Client: A tryptophan sits among the strands of the site I want to bind, on a bacterial DUF4313 domain-containing protein.

The target sequence is: MKTFSIPFYKDMEFAFTTDTYAINGNTCIGIWCKEGDYIEPFANLTVNLDLPLIKNTAFIDVNNLDKRLISYLEKNGFIKCLKVTRRSGYVTYPLYRLELNKIKEYKF

My starting design, an 83-residue minibinder, is: MLTLDPGDREANLRALHEFVDRYIPDPGVRAKAAAIIEAFGGELTLSFFVAMRRLFKANGVPPEVRQALAEVIRAEVERARRR

Predicted complex (target, then binder):
């Protein structure tokens, strides 16, 4: 069990799940939290667009995430902005490199 | 307590609606939870459980009720990993 804390989410521990989207095999990263003795899903980090990607990249679900969380994950070496975006509907999604070896270390 | 079968979406819908009816006293929260359950159609995805958690936490649902759902998805993740 290896977890991390985020200063603006007090009394919570976080970890990841790594999977693939069934439709196109793109990498799917989930964020889980533990508050006290309870472990539960916190957020989807990734969003799946109709564009096959290599395993260590993903579009980040910026519309449904706290922007401070995204910044924290980048500053702590979990993800890195690739300065590429793609529009889908009314939302523009940024592409990030995923540090998968580090991400996979963090699980409950 | 809550037992779901990834291969039987109709059974999941019934079990999830029954779970919400039993443990969520507020009718407004129950209606919103039912809408999420129907939108995902009994599929046990991370997105479904994230949506349910957000609704429950925003409406003061006790952590032990929320944990019943979290245990289901954790079991699914572990089952998928043990191949």
């Amino acid at each position: 069990m290896k977890t991390f804390s985020i200063p603006f989410y007090k009394d919570m521990e976080f970890a990841f799940t790594t999977d693939t989207y069934a439709i196109n095999g793109n990498t799917c990263i989930g964020i889980w939290c533990k508050e006290g003795d309870y472990i539960e899903p916190f957020a989807n980090l990734t969003v799946n667009l109709d564009l096959p990607l290599i395993k260590n990249t993903a579009f980040i679900d910026v519309n449904n995430l706290d922007k401070r969380l995204i910044s924290y994950l980048e500053k702590n070496g979990f993800i890195k902005c690739l300065k590429v975006t793609r529009r889908s509907g009314y939302v523009t999604y940024p592409l990030y490199r995923l540090e998968l070896n580090k991400i996979k270390e963090y699980k409950f | 307590m809550l037992t779901l079968d990834p291969g039987d979406r109709e059974a999941n819908l019934r079990a999830l609606h029954e779970f919400v009816d039993r443990y969520i006293p507020d009718p407004g929260v129950r209606a919103k939870a039912a809408a999420i359950i129907e939108a995902f159609g009994g599929e046990l995805t991370l997105s479904f459980f994230v949506a349910m958690r957000r609704l429950f936490k925003a409406n003061g649902v006790p952590p032990e009720v929320r944990q019943a759902l979290a245990e289901v998805i954790r079991a699914e993740v572990e089952r998928a990993r043990r191949r």

Consultant: That is the target's Trp32, and the binder's third and fourth helices lie across the strands around it. Every structure and outcome we discuss is a computed prediction, with no experimental check.

Client: I only have budget for variants predicted to improve binding. Does L55A qualify? The binder's Leu55, in helix 3, has no regular contact with the target.

Consultant: It doesn't; predicted binding goes down, and the binder cannot be placed with confidence. The leucine may support the binder's own fold.

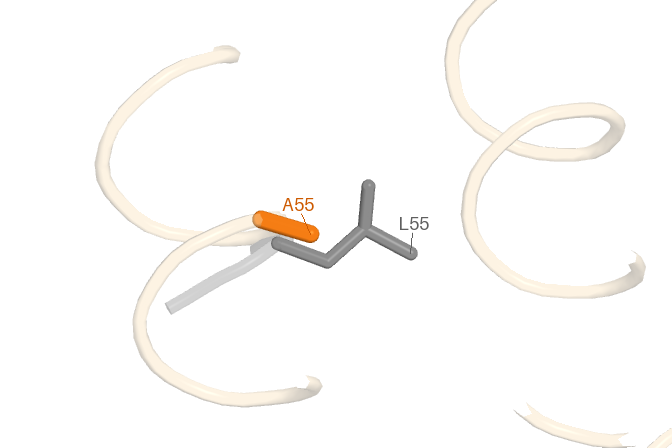
The L55A replacement, with no target residue near enough to draw; close-ups show old side chains in gray, new ones in orange and target residues in blue. Dashes in these pictures mark polar contacts in a single prediction; the discussion ignores those that don't recur across predictions.

Client: Does F49Y with E64D weaken or strengthen the modelled association? The binder's Phe49, in helix 3, rests on target Pro41, and its Glu64, in helix 4, on target Tyr38.

Consultant: It weakens the modelled association, and no reliable pose emerges. Either the added hydroxyl or the shorter acid could be responsible.

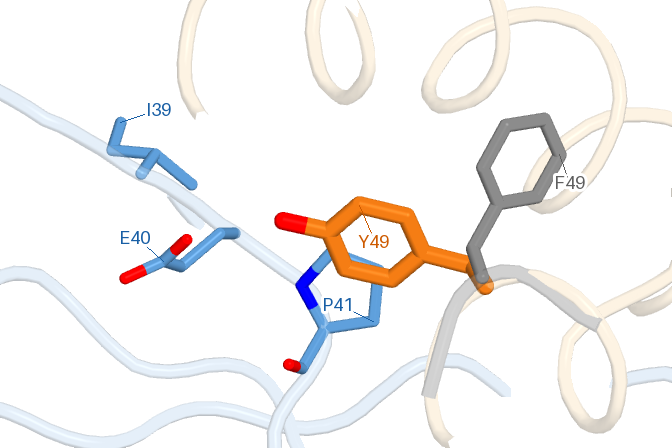
F49Y laid onto the earlier pose, with target Ile39, Glu40 and Pro41.

Client: Describe the change in predicted affinity from A70R. The binder's Ala70, in helix 4, sits against target Glu40.

Consultant: Predicted affinity falls, and the placement is uncertain. Arginine could in principle pair with glutamate, but there may be room here only for something small.

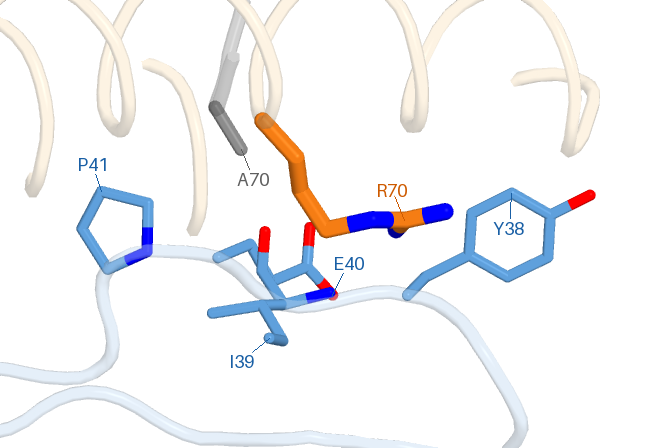
A70R laid onto the earlier pose, with target Tyr38, Ile39, Glu40 and Pro41.

Client: Is computed binding preserved, improved or reduced following A39R? The binder's Ala39, in helix 2, has no lasting target contact.

Consultant: Computed binding is roughly preserved, though without a dependable pose. The position probably matters little to the interface, and the replacement is not kept.

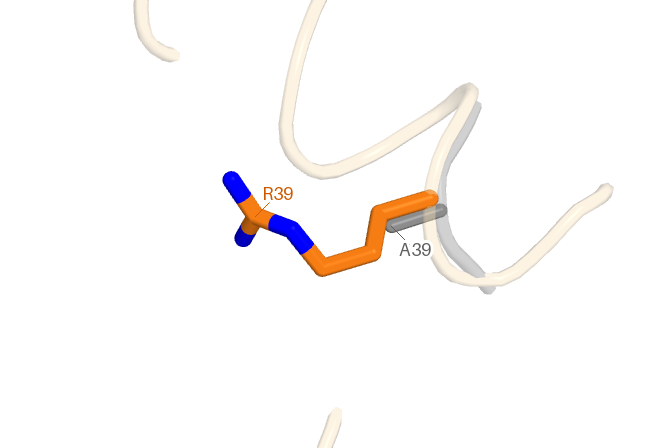
A39R, with no target residue near enough to draw.

Client: Does L44P with P63E qualify for my budget? The binder's Leu44 is a loop residue with no steady partner on the target, while its Pro63, in helix 4, leans on target Tyr38.

Consultant: It doesn't; predicted binding goes down, with no trustworthy pose. Adding one proline and removing another could each disturb the backbone, and I can't separate their effects.

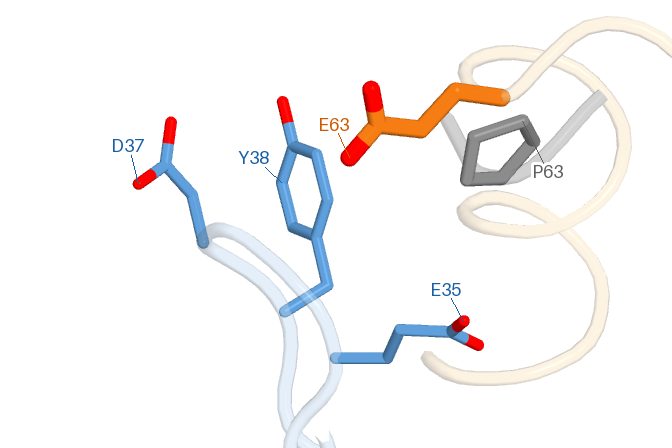
P63E, with target Glu35, Asp37 and Tyr38.

Client: The binder's Arg53, in helix 3, touches target Glu40 and Phe42, forming a salt bridge with the former and a hydrogen bond to the backbone of target Pro41. Does R53Y weaken or strengthen the predicted association?

Consultant: It is predicted to weaken it. The tyrosine's contacts are uncertain, but a neutral ring cannot make that salt bridge, which is a likely cost.

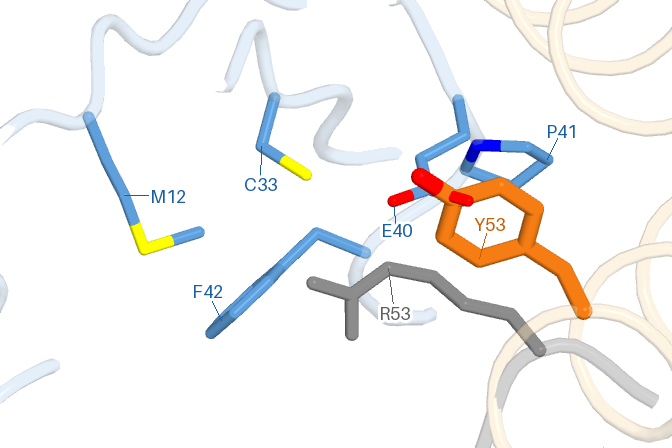
R53Y laid onto the earlier pose, with target Glu40, Pro41 and Phe42.

Client: How does predicted affinity change with F49P, which replaces the binder's ring lying on target Pro41?

Consultant: Predicted affinity falls, and no clear pose is found. Proline lacks both the aromatic surface and the backbone hydrogen a helix uses, so packing and helix 3 may both suffer.

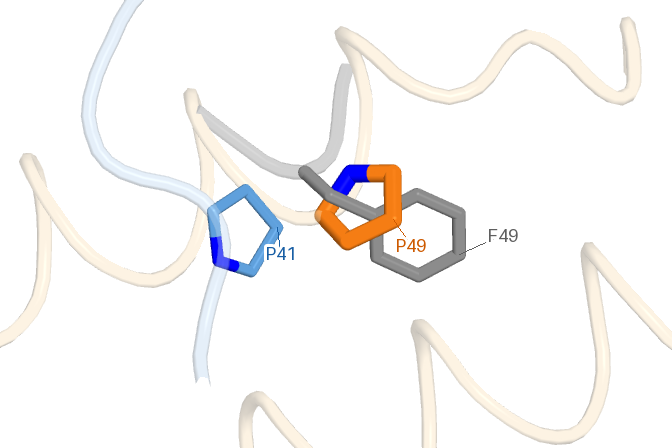
F49P laid onto the earlier pose, with target Pro41.

Client: The binder's Leu46, in helix 3, meets target Trp32, Pro41 and Asn44. Its Gln67, in helix 4, touches target Tyr38 and hydrogen-bonds to the backbone of target Ile39. Is expected binding preserved, improved or reduced following L46W with Q67L?

Consultant: Expected binding is reduced, and the arrangement is unresolved. Leucine's side chain cannot make glutamine's hydrogen bond, but this pair doesn't tell us which replacement is at fault.

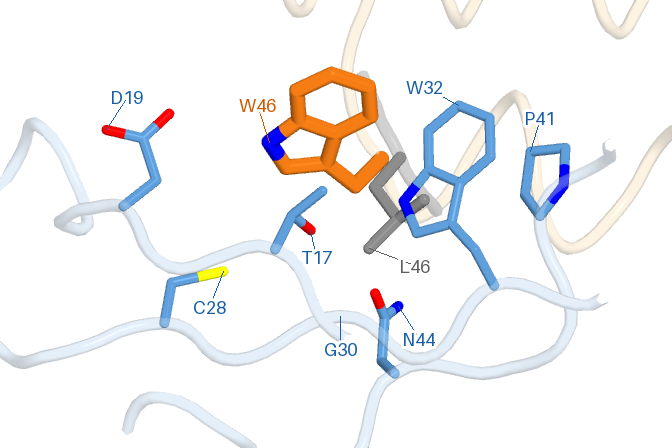
L46W laid onto the earlier pose, with target Trp32, Pro41 and Asn44.

Client: In binder helix 3, Ser47 hydrogen-bonds to target Asn44, and Arg54 to the backbone of target Asn64. Is S47R with R54K worth funding?

Consultant: It isn't; modelled binding goes down. Without a firm pose, I can only suggest that arginine crowds the serine's spot or that lysine falls short of the backbone.

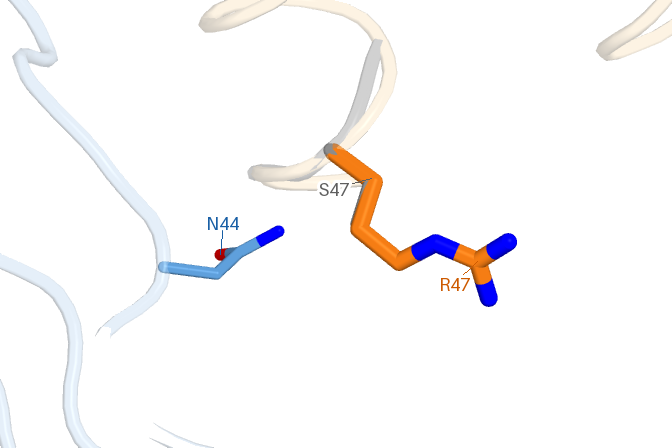
S47R laid onto the earlier pose, with target Asn44.

Client: The binder's Ile73, in helix 4, lies against target Trp32 and Pro41. Does I73L weaken or strengthen the computed association?

Consultant: It greatly strengthens the computed association, and this variant replaces the start as the best design so far. Leu73 touches the same target residues. Elsewhere, binder Glu64 gains a hydrogen bond to target Tyr38, while binder Arg53 loses its contact with target Phe42 and its bond to the Pro41 backbone. Those shifts hardly explain so large a gain. Leucine branches farther from the backbone, so it may suit the helix and fit the rings better.

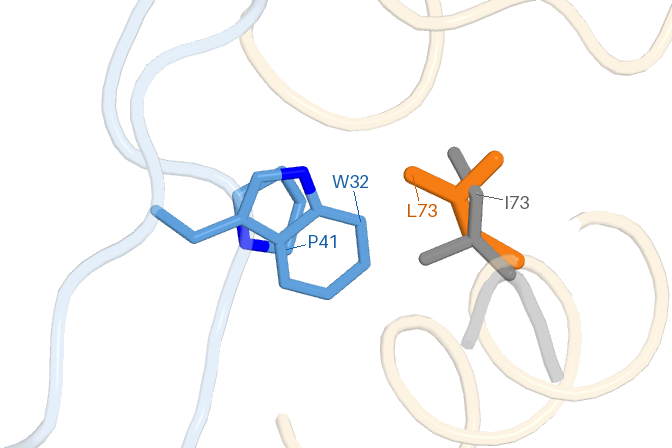
I73L, with target Trp32 and Pro41.

Client: In that design, binder Leu46 touches target Asn44, and binder Gln67 touches target Tyr38. Describe the change in predicted affinity from L46K with Q67L.

Consultant: Predicted affinity falls sharply, and the pose becomes unreliable. A charge may be unwelcome near target Trp32, although Q67L appears in both losing pairs involving position 46 and could also be to blame.

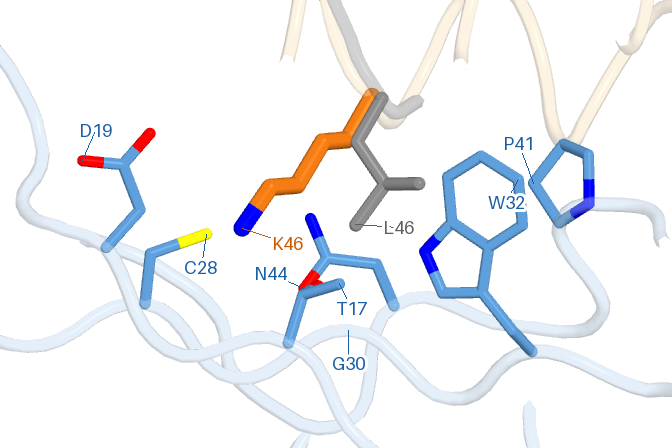
L46K laid onto the earlier pose, with target Trp32, Pro41 and Asn44.

Client: In binder helix 4, Arg66 lies along target Glu40 and forms a salt bridge with it, while Gln67 meets target Tyr38. Is modelled binding preserved, improved or reduced following R66K with Q67D?

Consultant: Modelled binding is greatly reduced, with no convincing placement. Lysine keeps the charge but lacks arginine's broad, flat tip, and aspartate brings a negative charge toward an acidic patch. Either might hurt.

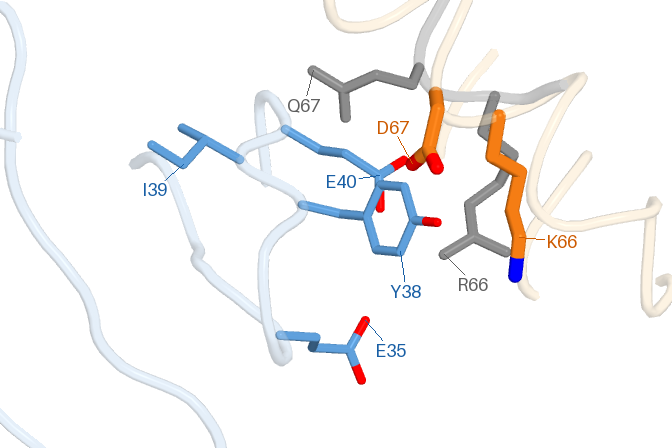
R66K and Q67D laid onto the earlier pose, with target Glu35, Tyr38, Ile39 and Glu40.

Client: Does A11G with L46W qualify for the budget? The binder's Ala11, in helix 1, has no consistent target contact, and its Leu46 touches target Asn44.

Consultant: It qualifies; predicted binding goes up a great deal, and both replacements join I73L in the best design so far. Binder Gly11 gains no steady contact. Binder Trp46 spreads over target Thr17, Gly30, Ile31, Trp32, Pro41, Ala43 and Asn44, and hydrogen-bonds to the Ala43 backbone.

The large ring plausibly fills space above target Gly30, which has no side chain, though no variant isolates L46W from its companions. Its earlier loss came with Q67L and without I73L, so context seems to matter.

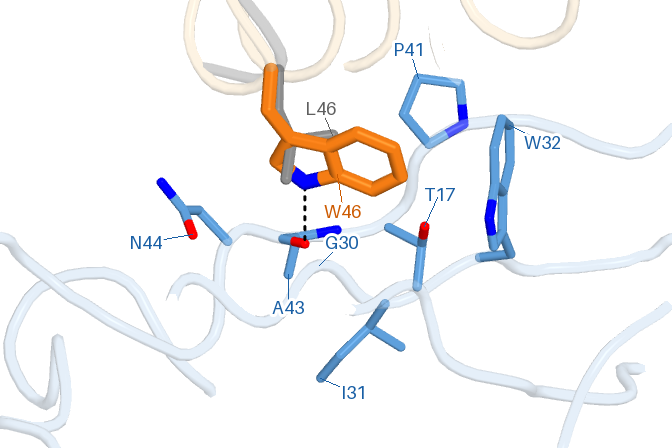
L46W, with target Thr17, Gly30, Ile31, Trp32, Pro41, Ala43 and Asn44.

Client: The binder's Glu64 touches target Tyr38 and hydrogen-bonds to it. Does E64Q weaken or strengthen the predicted association?

Consultant: It does neither appreciably in the prediction, so Glu64 stays. Glutamine keeps both interactions, and binder Trp46 gains a hydrogen bond to target Asn44. Reach and hydrogen bonding may matter more here than charge.

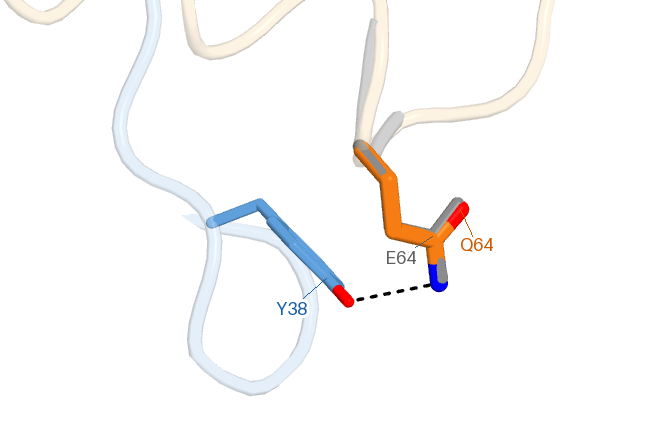
E64Q, with target Tyr38.

Client: The binder's Lys57, in helix 3, forms a salt bridge with target Glu35. What happens to predicted affinity with K57Y?

Consultant: Predicted affinity falls steeply. Tyrosine hydrogen-bonds to target Glu35, but binder Arg53 also loses its salt bridge to that residue. A neutral hydrogen bond appears a poor substitute for charge pairing here.

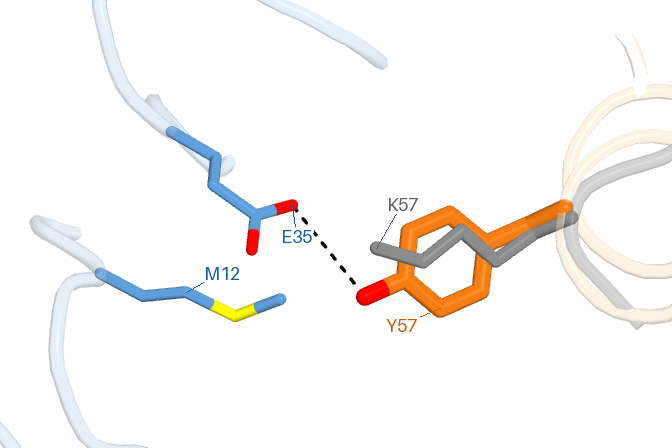
K57Y, with target Met12 and Glu35.

Client: The binder's Arg53 now forms salt bridges with target Glu35 and Glu40, and rests against the latter. Is computed binding preserved, improved or reduced following R53A?

Consultant: Computed binding is reduced. Alanine only grazes target Glu40 and Pro41. Binder Val50 and Glu64 lose their packing against target Pro41 and Tyr38, respectively, though binder Gln67 gains a hydrogen bond to the target's Ile39 backbone. As with tyrosine here, the missing positive charge is the likely cause.

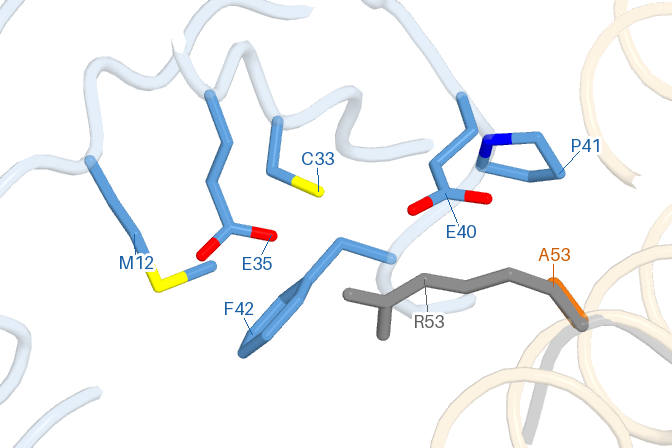
R53A, with target Glu35, Glu40, Pro41 and Phe42.

Client: The binder's Arg54 hydrogen-bonds to the backbone of Asn64, in a target loop. Does R54F earn a place in the budget?

Consultant: It doesn't; expected binding goes far down. Phenylalanine finds no stable contact, binder Trp46 loses touch with target Ile31, and binder Val50 with target Pro41. The arginine's bond may help keep helix 3 seated.

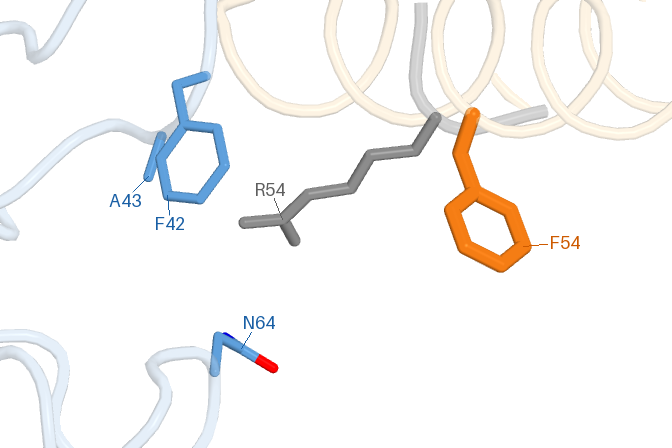
R54F, with target Phe42, Ala43 and Asn64.

Client: The binder's Glu76, in helix 4, has no persistent target contact. Does E76Q weaken or strengthen the modelled association?

Consultant: It strengthens the modelled association and is carried forward. Gln76 has no persistent contact either, but binder Gln67 gains a hydrogen bond to the backbone of target Ile39. Removing a negative charge might ease the approach to an acidic site, though the contacts don't establish that.

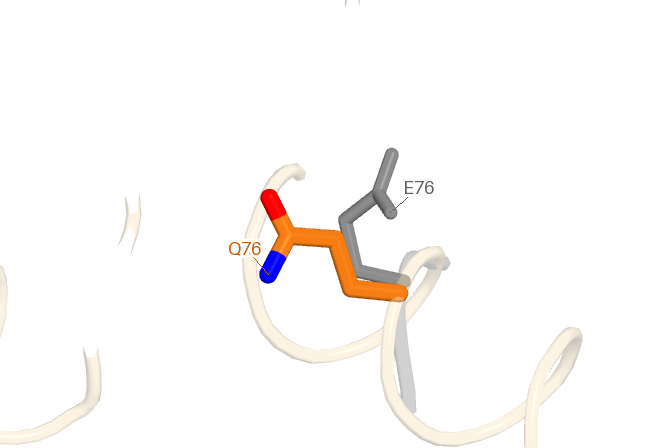
E76Q, with no target residue near enough to draw.

Client: Which design is best overall?

Consultant: The one carrying A11G, L46W, I73L and E76Q. It is predicted to bind far better than the start, and its interface is modelled with confidence.

Its sequence is: MLTLDPGDREGNLRALHEFVDRYIPDPGVRAKAAAIIEAFGGELTWSFFVAMRRLFKANGVPPEVRQALAEVLRAQVERARRR

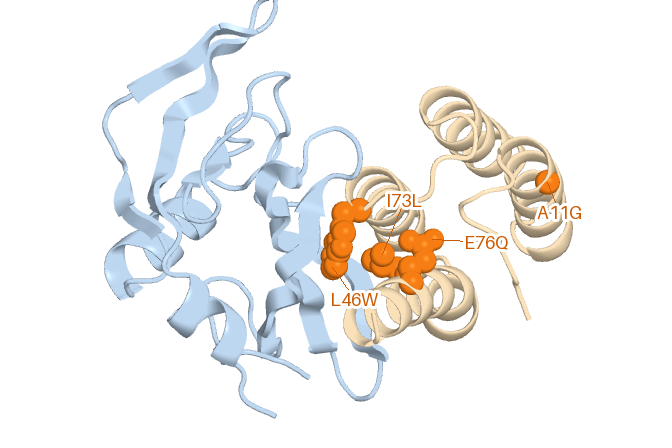
The whole final complex, with the target pale blue, the binder pale orange and side chains that differ from the start as orange spheres.

Client: What does this target want from a binder?

Consultant: The predictions favor a hydrophobic center over target Trp32 and Pro41. On the binder, that means leucine at 73 and probably tryptophan at 46, supported by Phe49 and Val50. Beside that center, they favor positive side chains, with binder Arg53, Lys57 and Arg66 facing target Glu35 and Glu40, and a small alanine at binder position 70.

Around the edge, the favored design has hydrogen bonds from binder Arg54 to the target's Asn64 backbone, Ser47 to target Asn44, and Gln67 to the target's Ile39 backbone. Either glutamate or glutamine at binder position 64 serves target Tyr38, and glutamine is preferred to glutamate at 76.

The predictions argue against neutral replacements at binder positions 53 and 57, phenylalanine at 54, proline at 49, arginine at 70 and trimming Leu55. Replacing binder Ser47, Pro63, Arg66 or Gln67 also looks risky, though that evidence comes only from paired replacements.